Side-chain changes in a helical minibinder against a bacterial VOC domain-containing protein

The target is a bacterial protein containing a VOC (vicinal oxygen chelate) domain.

Target sequence: MSPRPTRIHCVTLPVDDLKRSLAFYRDGLGLPADNVPEDADHAPLVLPGGLYLVLTLRSDFTTFTKLAGRTDAPKGTVGCILSFFTADRSQVDALLQAASVAGGTVPGPAQERDWGYGGFVTDPDGHLWEILFNPHFATES

Starting sequence of the 73-residue binder: MKDKDKDKEDEEELRELEEVLAFLIRKLAKYREWYEKTTDPKQKEAYRVIMAIFVTQIAEALEKIARIRRKQQ

Co-folded model of the target and the binder:
């Protein structure tokens, strides 16, 4: 029996309000999230390719970082950019607008770049996303 | 720092780690219960991912406890 290859299984994002974040990620970004119990403190969102985005109440997240001997990043700072690739250019514009309506902050319109067409959105807790049409990945579902 | 003062610091750290461990075990038990009850394969896999996160944190807490206890010998 072969061992499974090493990969990133999940990304954990701290959030202040799980219901607010579910509304943003489901309604704004279209990520699947079904049957989250009312008293849940973690909500797993399924990304294409089997990666999980785990929305985690901040008090639980702080427990994890303290066990690792680290302090949470201050609110209002950005430690990483998460990229959501779209199937085409029109989906970039549509997702930026949908994310803005759902409570995100979109600093400006999408821009053409050498590697694709994209823009940025900040979620309600300050997490930074790039919405990008990347021609090399346009055929992924 | 004298040995007596170091022993007090270690005992406080152990107490805090044991409280964290109990918290993590309760969380794992809650998500395990939800995992056992659901019949949706996608939801089962999602709960397995969350349970793995708690198992990892429990292992970290146990290692820290073991390290302190080895120093006390």
């Amino acid at each position: 029996m072969s061992p499974r290859p090493t990969r990133i299984h999940c990304v954990t994002l701290p959030v202040d309000d799980l219901k607010r974040s579910l509304a943003f990620y489901r309604d704004g970004l279209g990520l699947p999230a079904d049957n989250v119990p009312e008293d849940a403190d973690h909500a797993p969102l399924v990304l294409p390719g089997g990666l999980y985005l785990v929305l985690t109440l901040r008090s639980d997240f702080t427990t994890f970082t303290k066990l690792a001997g680290r302090t949470d990043a201050p609110k209002g700072t950005v430690g990483c950019i998460l990229s959501f690739f779209t199937a085409d250019r029109s989906q970039v514009d549509a997702l930026l607008q949908a994310a803005s309506v759902a409570g995100g902050t979109v600093p400006g319109p999408a821009q053409e770049r050498d590697w694709g067409y994209g823009g940025f959105v900040t979620d309600p807790d300050g997490h930074l996303w790039e919405i990008l049409f990347n021609p090399h990945f346009a055929t992924e579902s | 720092m004298k040995d007596k003062d170091k022993d007090k610091e270690d005992e406080e750290e152990l107490r805090e780690l044991e409280e964290v461990l109990a918290f993590l075990i309760r969380k794992l038990a809650k998500y395990r219960e939800w995992y056992e009850k659901t019949t949706d394969p996608k939801q089962k896999e999602a709960y397995r991912v969350i349970m793995a996160i708690f198992v990892t944190q429990i292992a970290e807490a146990l290692e820290k406890i073991a390290r302190i206890r080895r120093k006390q010998q």

The target site combines a strand surface (Cys10, His42, Pro44, Tyr52, Val54), a helical stretch (Asp60, Thr63, Phe64, Leu67, Ala68) and loops (His9, Asp34, Asn35, Pro37, Asp39, Ala40, Asp41). The binder's first helix lies mainly against the acidic loop and the helical stretch, while its second runs across the strands toward target Leu67. All structures and effects described here are computed, not measured. Each variant is made from, and compared with, the best design so far, and mutations always refer to the binder.

Glu36→Asp shortens a first-helix residue that has no stable contact with the target. Predicted binding is essentially unchanged. Asp36 makes no lasting contact either, so the position probably contributes little to the interface.

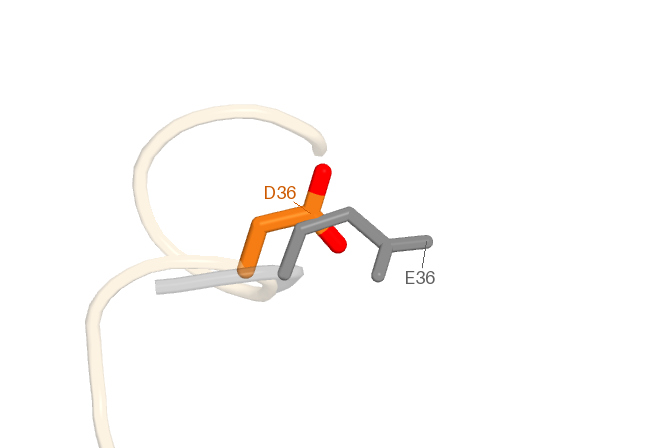
Glu36→Asp, with the old side chain in gray and the new one in orange; target residues, blue in these close-ups, are too distant to appear here. Only one of the repeated predictions is pictured each time, with dashes for its possible hydrogen bonds; the text counts only contacts that most of the models share.

Gln57→Glu alters a second-helix residue resting against target Phe64 and Leu67. The variant scores about level with the starting design. Glutamate keeps both contacts, plausibly through the hydrocarbon portion it shares with glutamine, although binder Ile53 loses touch with target Cys10.

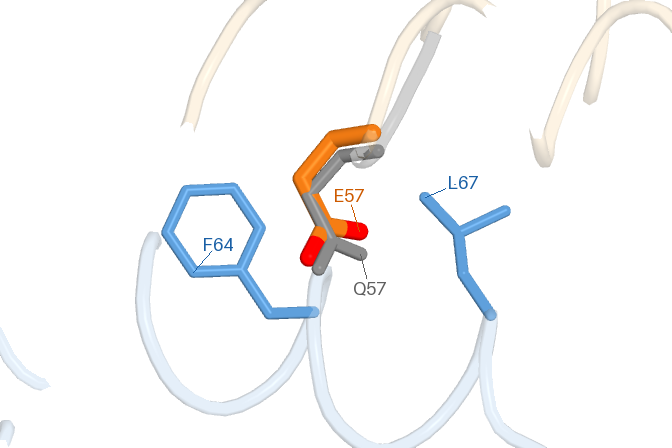
Gln57→Glu beside target Phe64 and Leu67.

Phe23→Leu/Ile53→His/Phe54→Lys replaces three hydrophobic residues. Phe23 lies against target Thr63, Ile53 against target Cys10, Val54 and Phe64, and Phe54 against target His42 and Phe64. The modelled interaction gets weaker, and the binder can no longer be placed reliably. Putting a polar ring and a charge on a largely nonpolar surface is a likely cause, but the three effects cannot be separated.

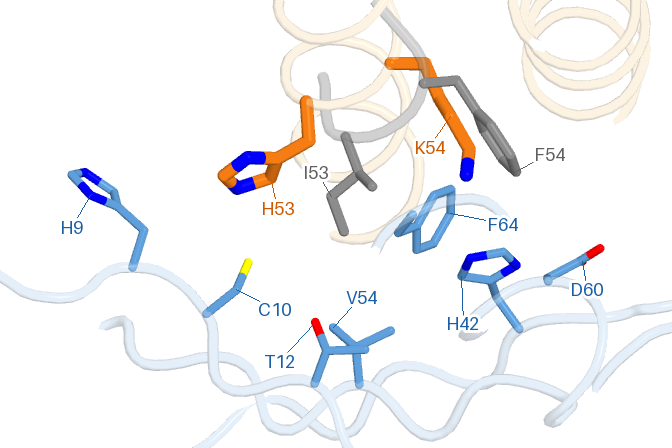
Ile53→His and Phe54→Lys among target residues including Cys10, His42, Val54 and Phe64.

Gln57→Ile returns to the glutamine that meets target Phe64 and Leu67. There is no clear predicted gain or loss. Isoleucine touches the same pair, while binder Ile53 loses its contact with target Phe64. Position 57 thus appears to accept amide, acidic and aliphatic side chains alike.

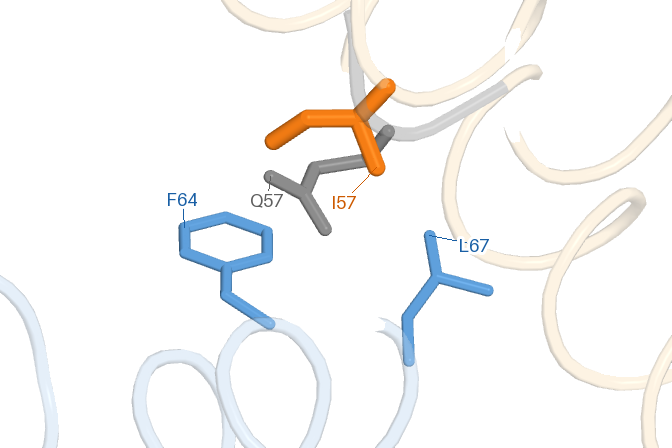
Gln57→Ile beside target Phe64 and Leu67.

Leu17→Tyr/Ile53→Gly/Lys64→Glu spans both helices. Leu17 only grazes target Leu67, Ile53 covers target Cys10, Val54 and Phe64, and Lys64 leans on target Leu67 and hydrogen-bonds to its backbone. This variant underperforms in silico, and its position on the target is uncertain. Glycine removes a central side chain and tends to destabilize helices, while glutamate cannot donate the hydrogen bond. Either could contribute, as could the bulkier tyrosine.

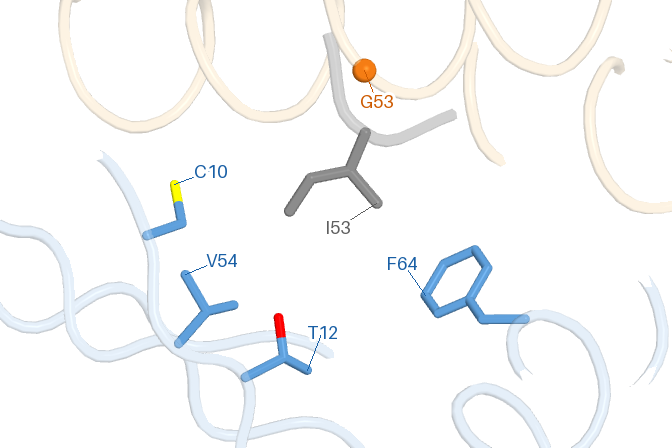
Ile53→Gly near target Cys10, Thr12, Val54 and Phe64.

Val49→Ala trims a second-helix residue that sits against target Tyr52. Predicted binding is reduced, and no dependable arrangement of the complex emerges. Alanine is probably too short to cover the tyrosine ring, which suggests that this position needs nonpolar bulk.

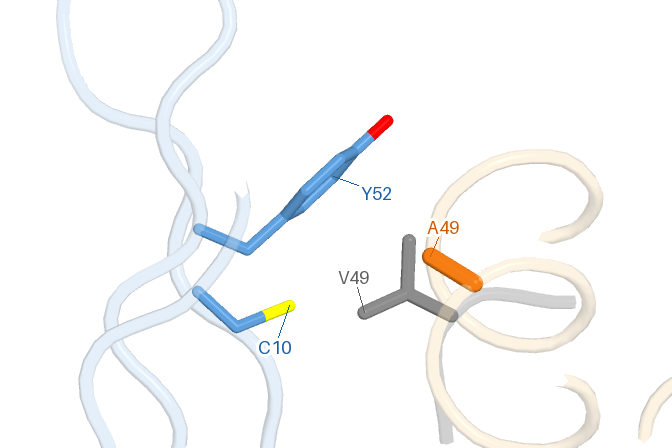
Val49→Ala near target Cys10 and Tyr52.

Glu45→Ala removes an acidic side chain that just brushes target Tyr52. The modelled interaction is about as strong as before, and alanine's contact is similarly faint. Elsewhere, binder Tyr31 gains packing against target His42, while the binder's Ile53 loses target Cys10 and its Lys64 loses the backbone hydrogen bond to target Leu67. Glu45 appears dispensable.

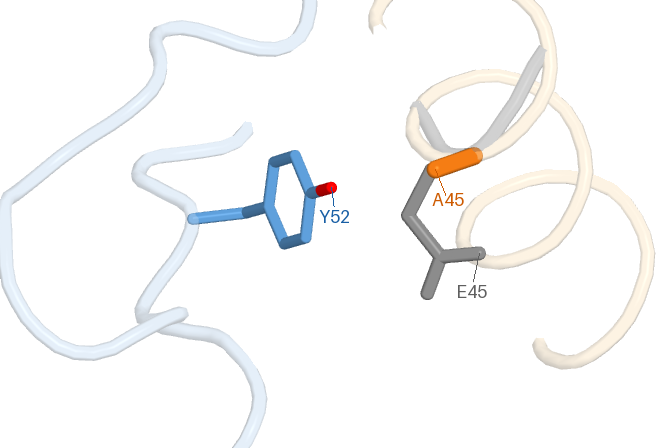
Glu45→Ala beside target Tyr52.

Gln43→Thr changes a residue early in the second helix that hydrogen-bonds to the backbone of target Asn35. The result is a near tie in silico. Threonine both hydrogen-bonds to Asn35 and rests against it, so one polar contact seems to substitute for another. None of the mutations up to this point is retained.

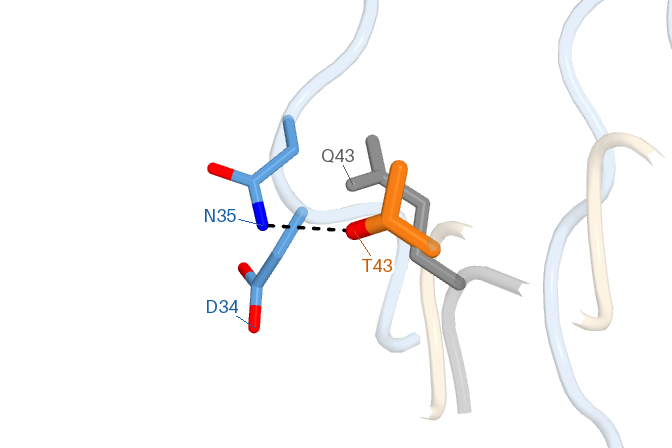
Gln43→Thr near target Asp34 and Asn35.

Ile50→Val takes one carbon from a side chain lying on target His42 and Pro44. The modelled interaction gets stronger, and this variant becomes the best design so far. Valine keeps both partners, so the contacts do not explain the gain. The smaller residue may simply fit more comfortably against the strand.

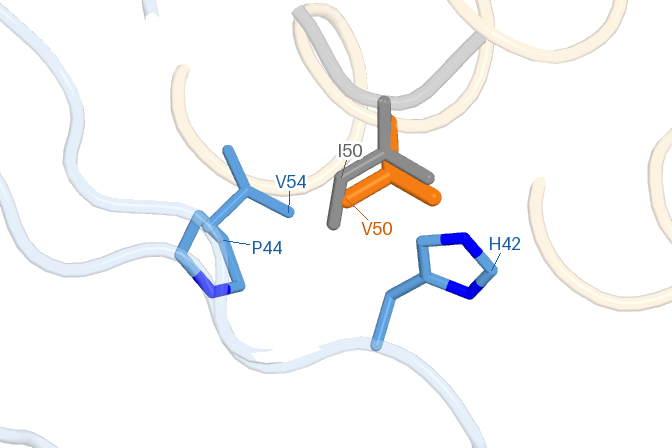
Ile50→Val with target His42, Pro44 and Val54.

Lys27→His replaces a first-helix lysine that lies along target Asp41 and forms salt bridges with both it and target Asp60. A predicted loss follows, with no trustworthy placement of the binder, and Lys27 stays. Histidine is shorter and mostly uncharged at neutral pH, so it probably cannot link the two carboxylates.

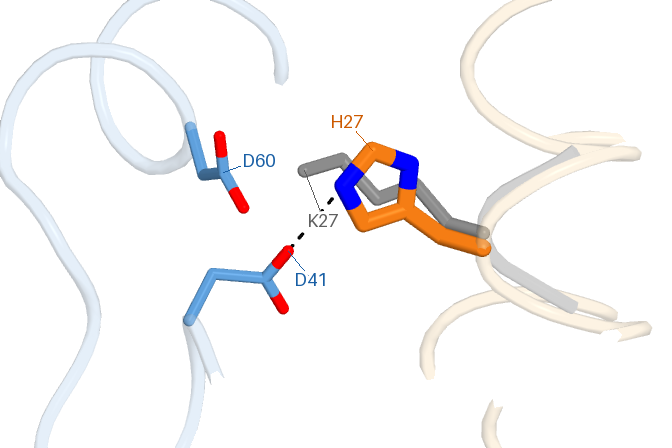
Lys27→His with target Asp41 and Asp60.

Val49→Leu/Glu60→Leu/Lys64→Asn alters three second-helix positions. Val49 touches target Tyr52, Glu60 and Lys64 both touch target Leu67, and Lys64 also hydrogen-bonds to that residue's backbone. The variant outperforms the best design so far in silico, and all three mutations are carried forward. Leu49 reaches target Cys10 and Pro44 as well as Tyr52, Leu60 spans target Leu67 and Ala68, and Asn64 keeps the hydrogen bond without the packing. Broader nonpolar coverage is a reasonable explanation, and it agrees with the loss seen for Ala49, but no single mutation can be credited.

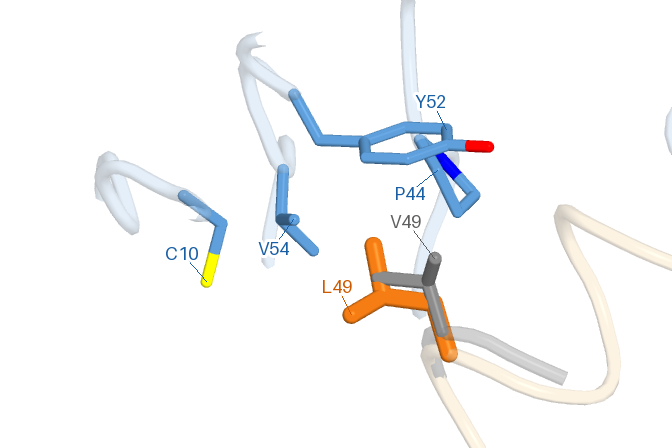
Val49→Leu with target Cys10, Pro44, Tyr52 and Val54.

Phe54→Leu exchanges an aromatic ring that contacts target His42 and Phe64 for a smaller aliphatic group. Predicted binding is improved, and the mutation is kept. Leu54 itself only skims target His42, but binder Thr56 and Leu60 now both meet target Phe64. Removing the ring may let the helix settle against that residue. Unlike the lysine tried earlier in combination, leucine reduces bulk without adding charge.

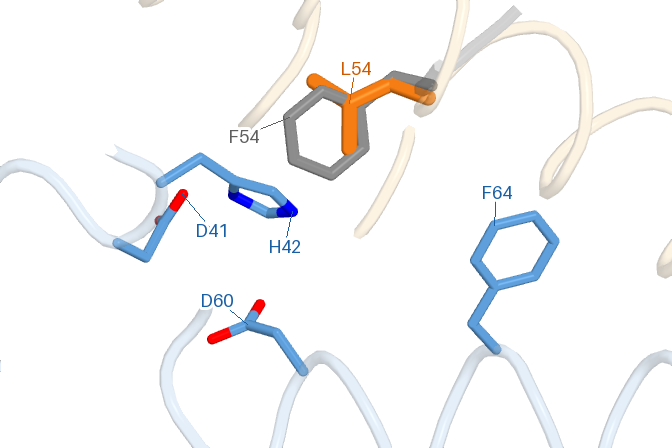
Phe54→Leu with target Asp41, His42, Asp60 and Phe64.

Asp40→Ser changes a residue in the loop between the binder's helices, where it sits close to the like-charged target Asp34. The variant scores about the same as the best design so far and is not adopted. Serine replaces the apparent repulsion with a hydrogen bond to Asp34, which may matter little if water already screens these charges.

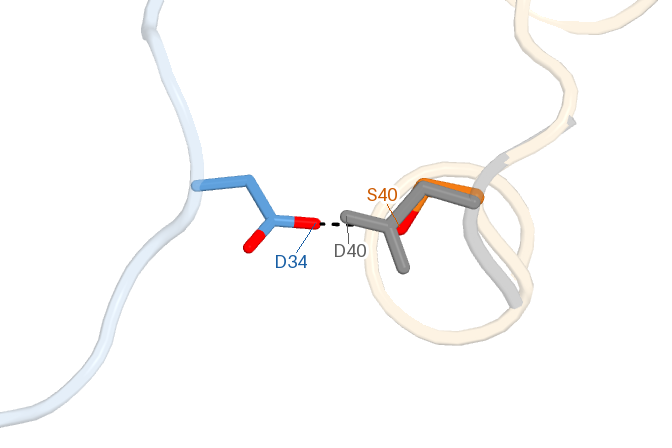
Asp40→Ser beside target Asp34.

Phe23→Met replaces a first-helix ring that by now has only marginal contact with target Asp60. This brings a predicted gain, and the variant becomes the best design so far. Met23 lightly touches target Thr63, and binder Leu60 loses its contact with target Ala68. These changes do not account for the improvement, although a flexible side chain may be easier to accommodate here.

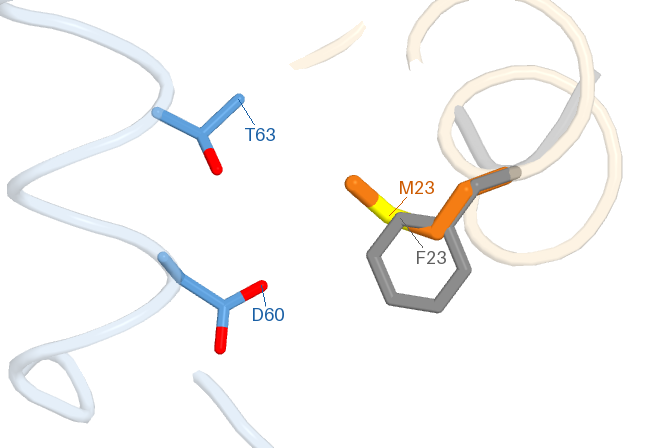
Phe23→Met near target Asp60 and Thr63.

Gln43→Ala/Glu45→Ala/Val55→Lys changes three second-helix residues. Gln43 hydrogen-bonds to the backbone of target Asn35, Glu45 now packs against and hydrogen-bonds to target Tyr52, and Val55 has no persistent partner. Predicted binding stays about level, and the mutations are not kept. Ala43 rests on Asn35, Ala45 grazes Tyr52, and Lys55 finds no regular contact. Binder Asp40 and Tyr47 gain hydrogen bonds to target Asn35, and binder Leu60 regains target Ala68, while binder Lys30 loses its hydrogen bond to the backbone of target Asp39. These exchanges may roughly cancel.

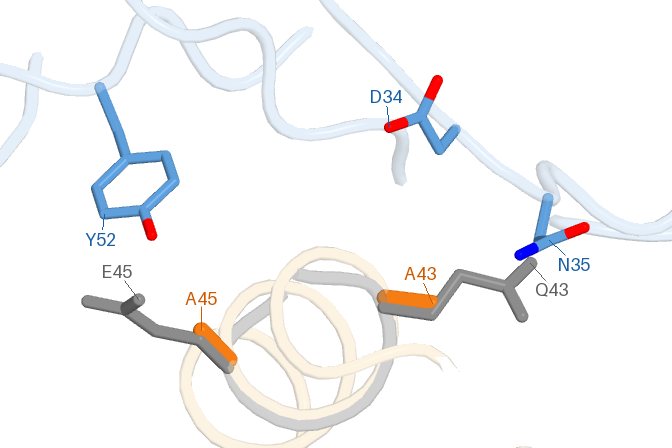
Gln43→Ala and Glu45→Ala near target Asp34, Asn35 and Tyr52.

Pro41→Lys replaces a proline at the start of the second helix that makes no sustained contact with the target. The modelled interaction hardly changes, and proline is retained. Lys41 also stays clear of the target, which probably explains the tolerance, although binder Glu45 loses its packing against target Tyr52.

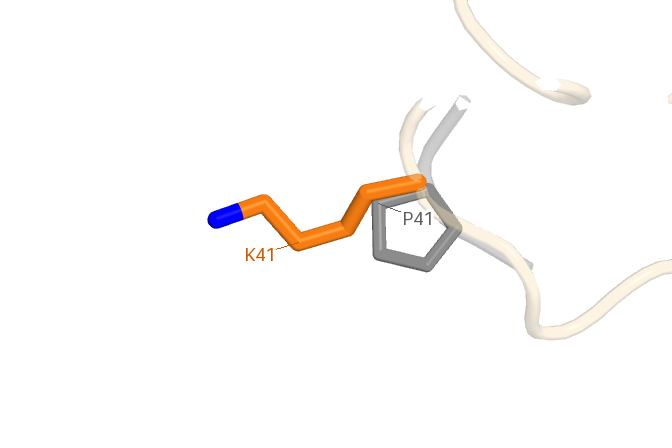
Pro41→Lys, with no target residue near enough to be drawn.

The best design overall carries Phe23→Met/Val49→Leu/Ile50→Val/Phe54→Leu/Glu60→Leu/Lys64→Asn. It scores far above the starting design in silico, and its interface is predicted with confidence.

Final sequence: MKDKDKDKEDEEELRELEEVLAMLIRKLAKYREWYEKTTDPKQKEAYRLVMAILVTQIALALENIARIRRKQQ

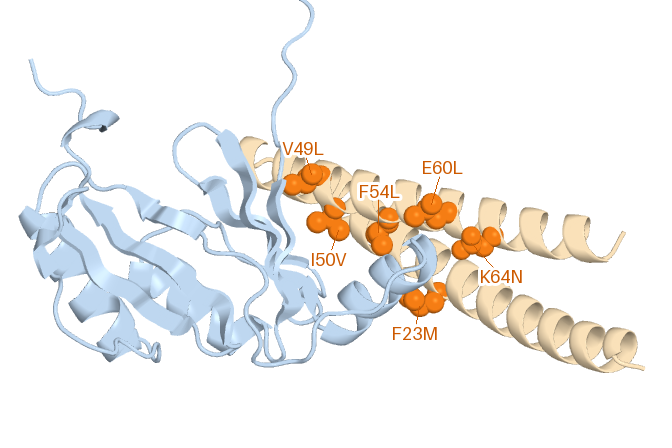
The final complex, with the target in pale blue, the binder in pale orange and the side chains that differ from the start as orange spheres.

Against this target, the predictions favor a charged and polar first-helix face paired with a largely aliphatic second-helix face. Binder position 27 favors a long, positive side chain that reaches target Asp41 and Asp60. Binder Lys30, Tyr31 and Trp34 also engage the target from Pro37 to His42, although their importance is untested.

On the second helix, the favored set is Leu49 over target Cys10, Pro44 and Tyr52, the compact Val50 on target His42 and Pro44, and Ile53 on target Val54 and Phe64. Further along, Leu60 covers target Phe64 and Leu67, and Asn64 donates a hydrogen bond to the Leu67 backbone. The support for Leu49, Ile53, Leu60 and Asn64 comes from combined mutations. Larger is not always better, since leucine at binder position 54 and methionine at 23 each outperform phenylalanine in silico.

The predictions argue against histidine at binder position 27 and alanine at 49 and, less directly, against glycine or histidine at 53 and lysine at 54. The substitutions tried at binder positions 36, 40, 41, 43, 45, 55 and 57 make little predicted difference, even where they add a hydrogen bond.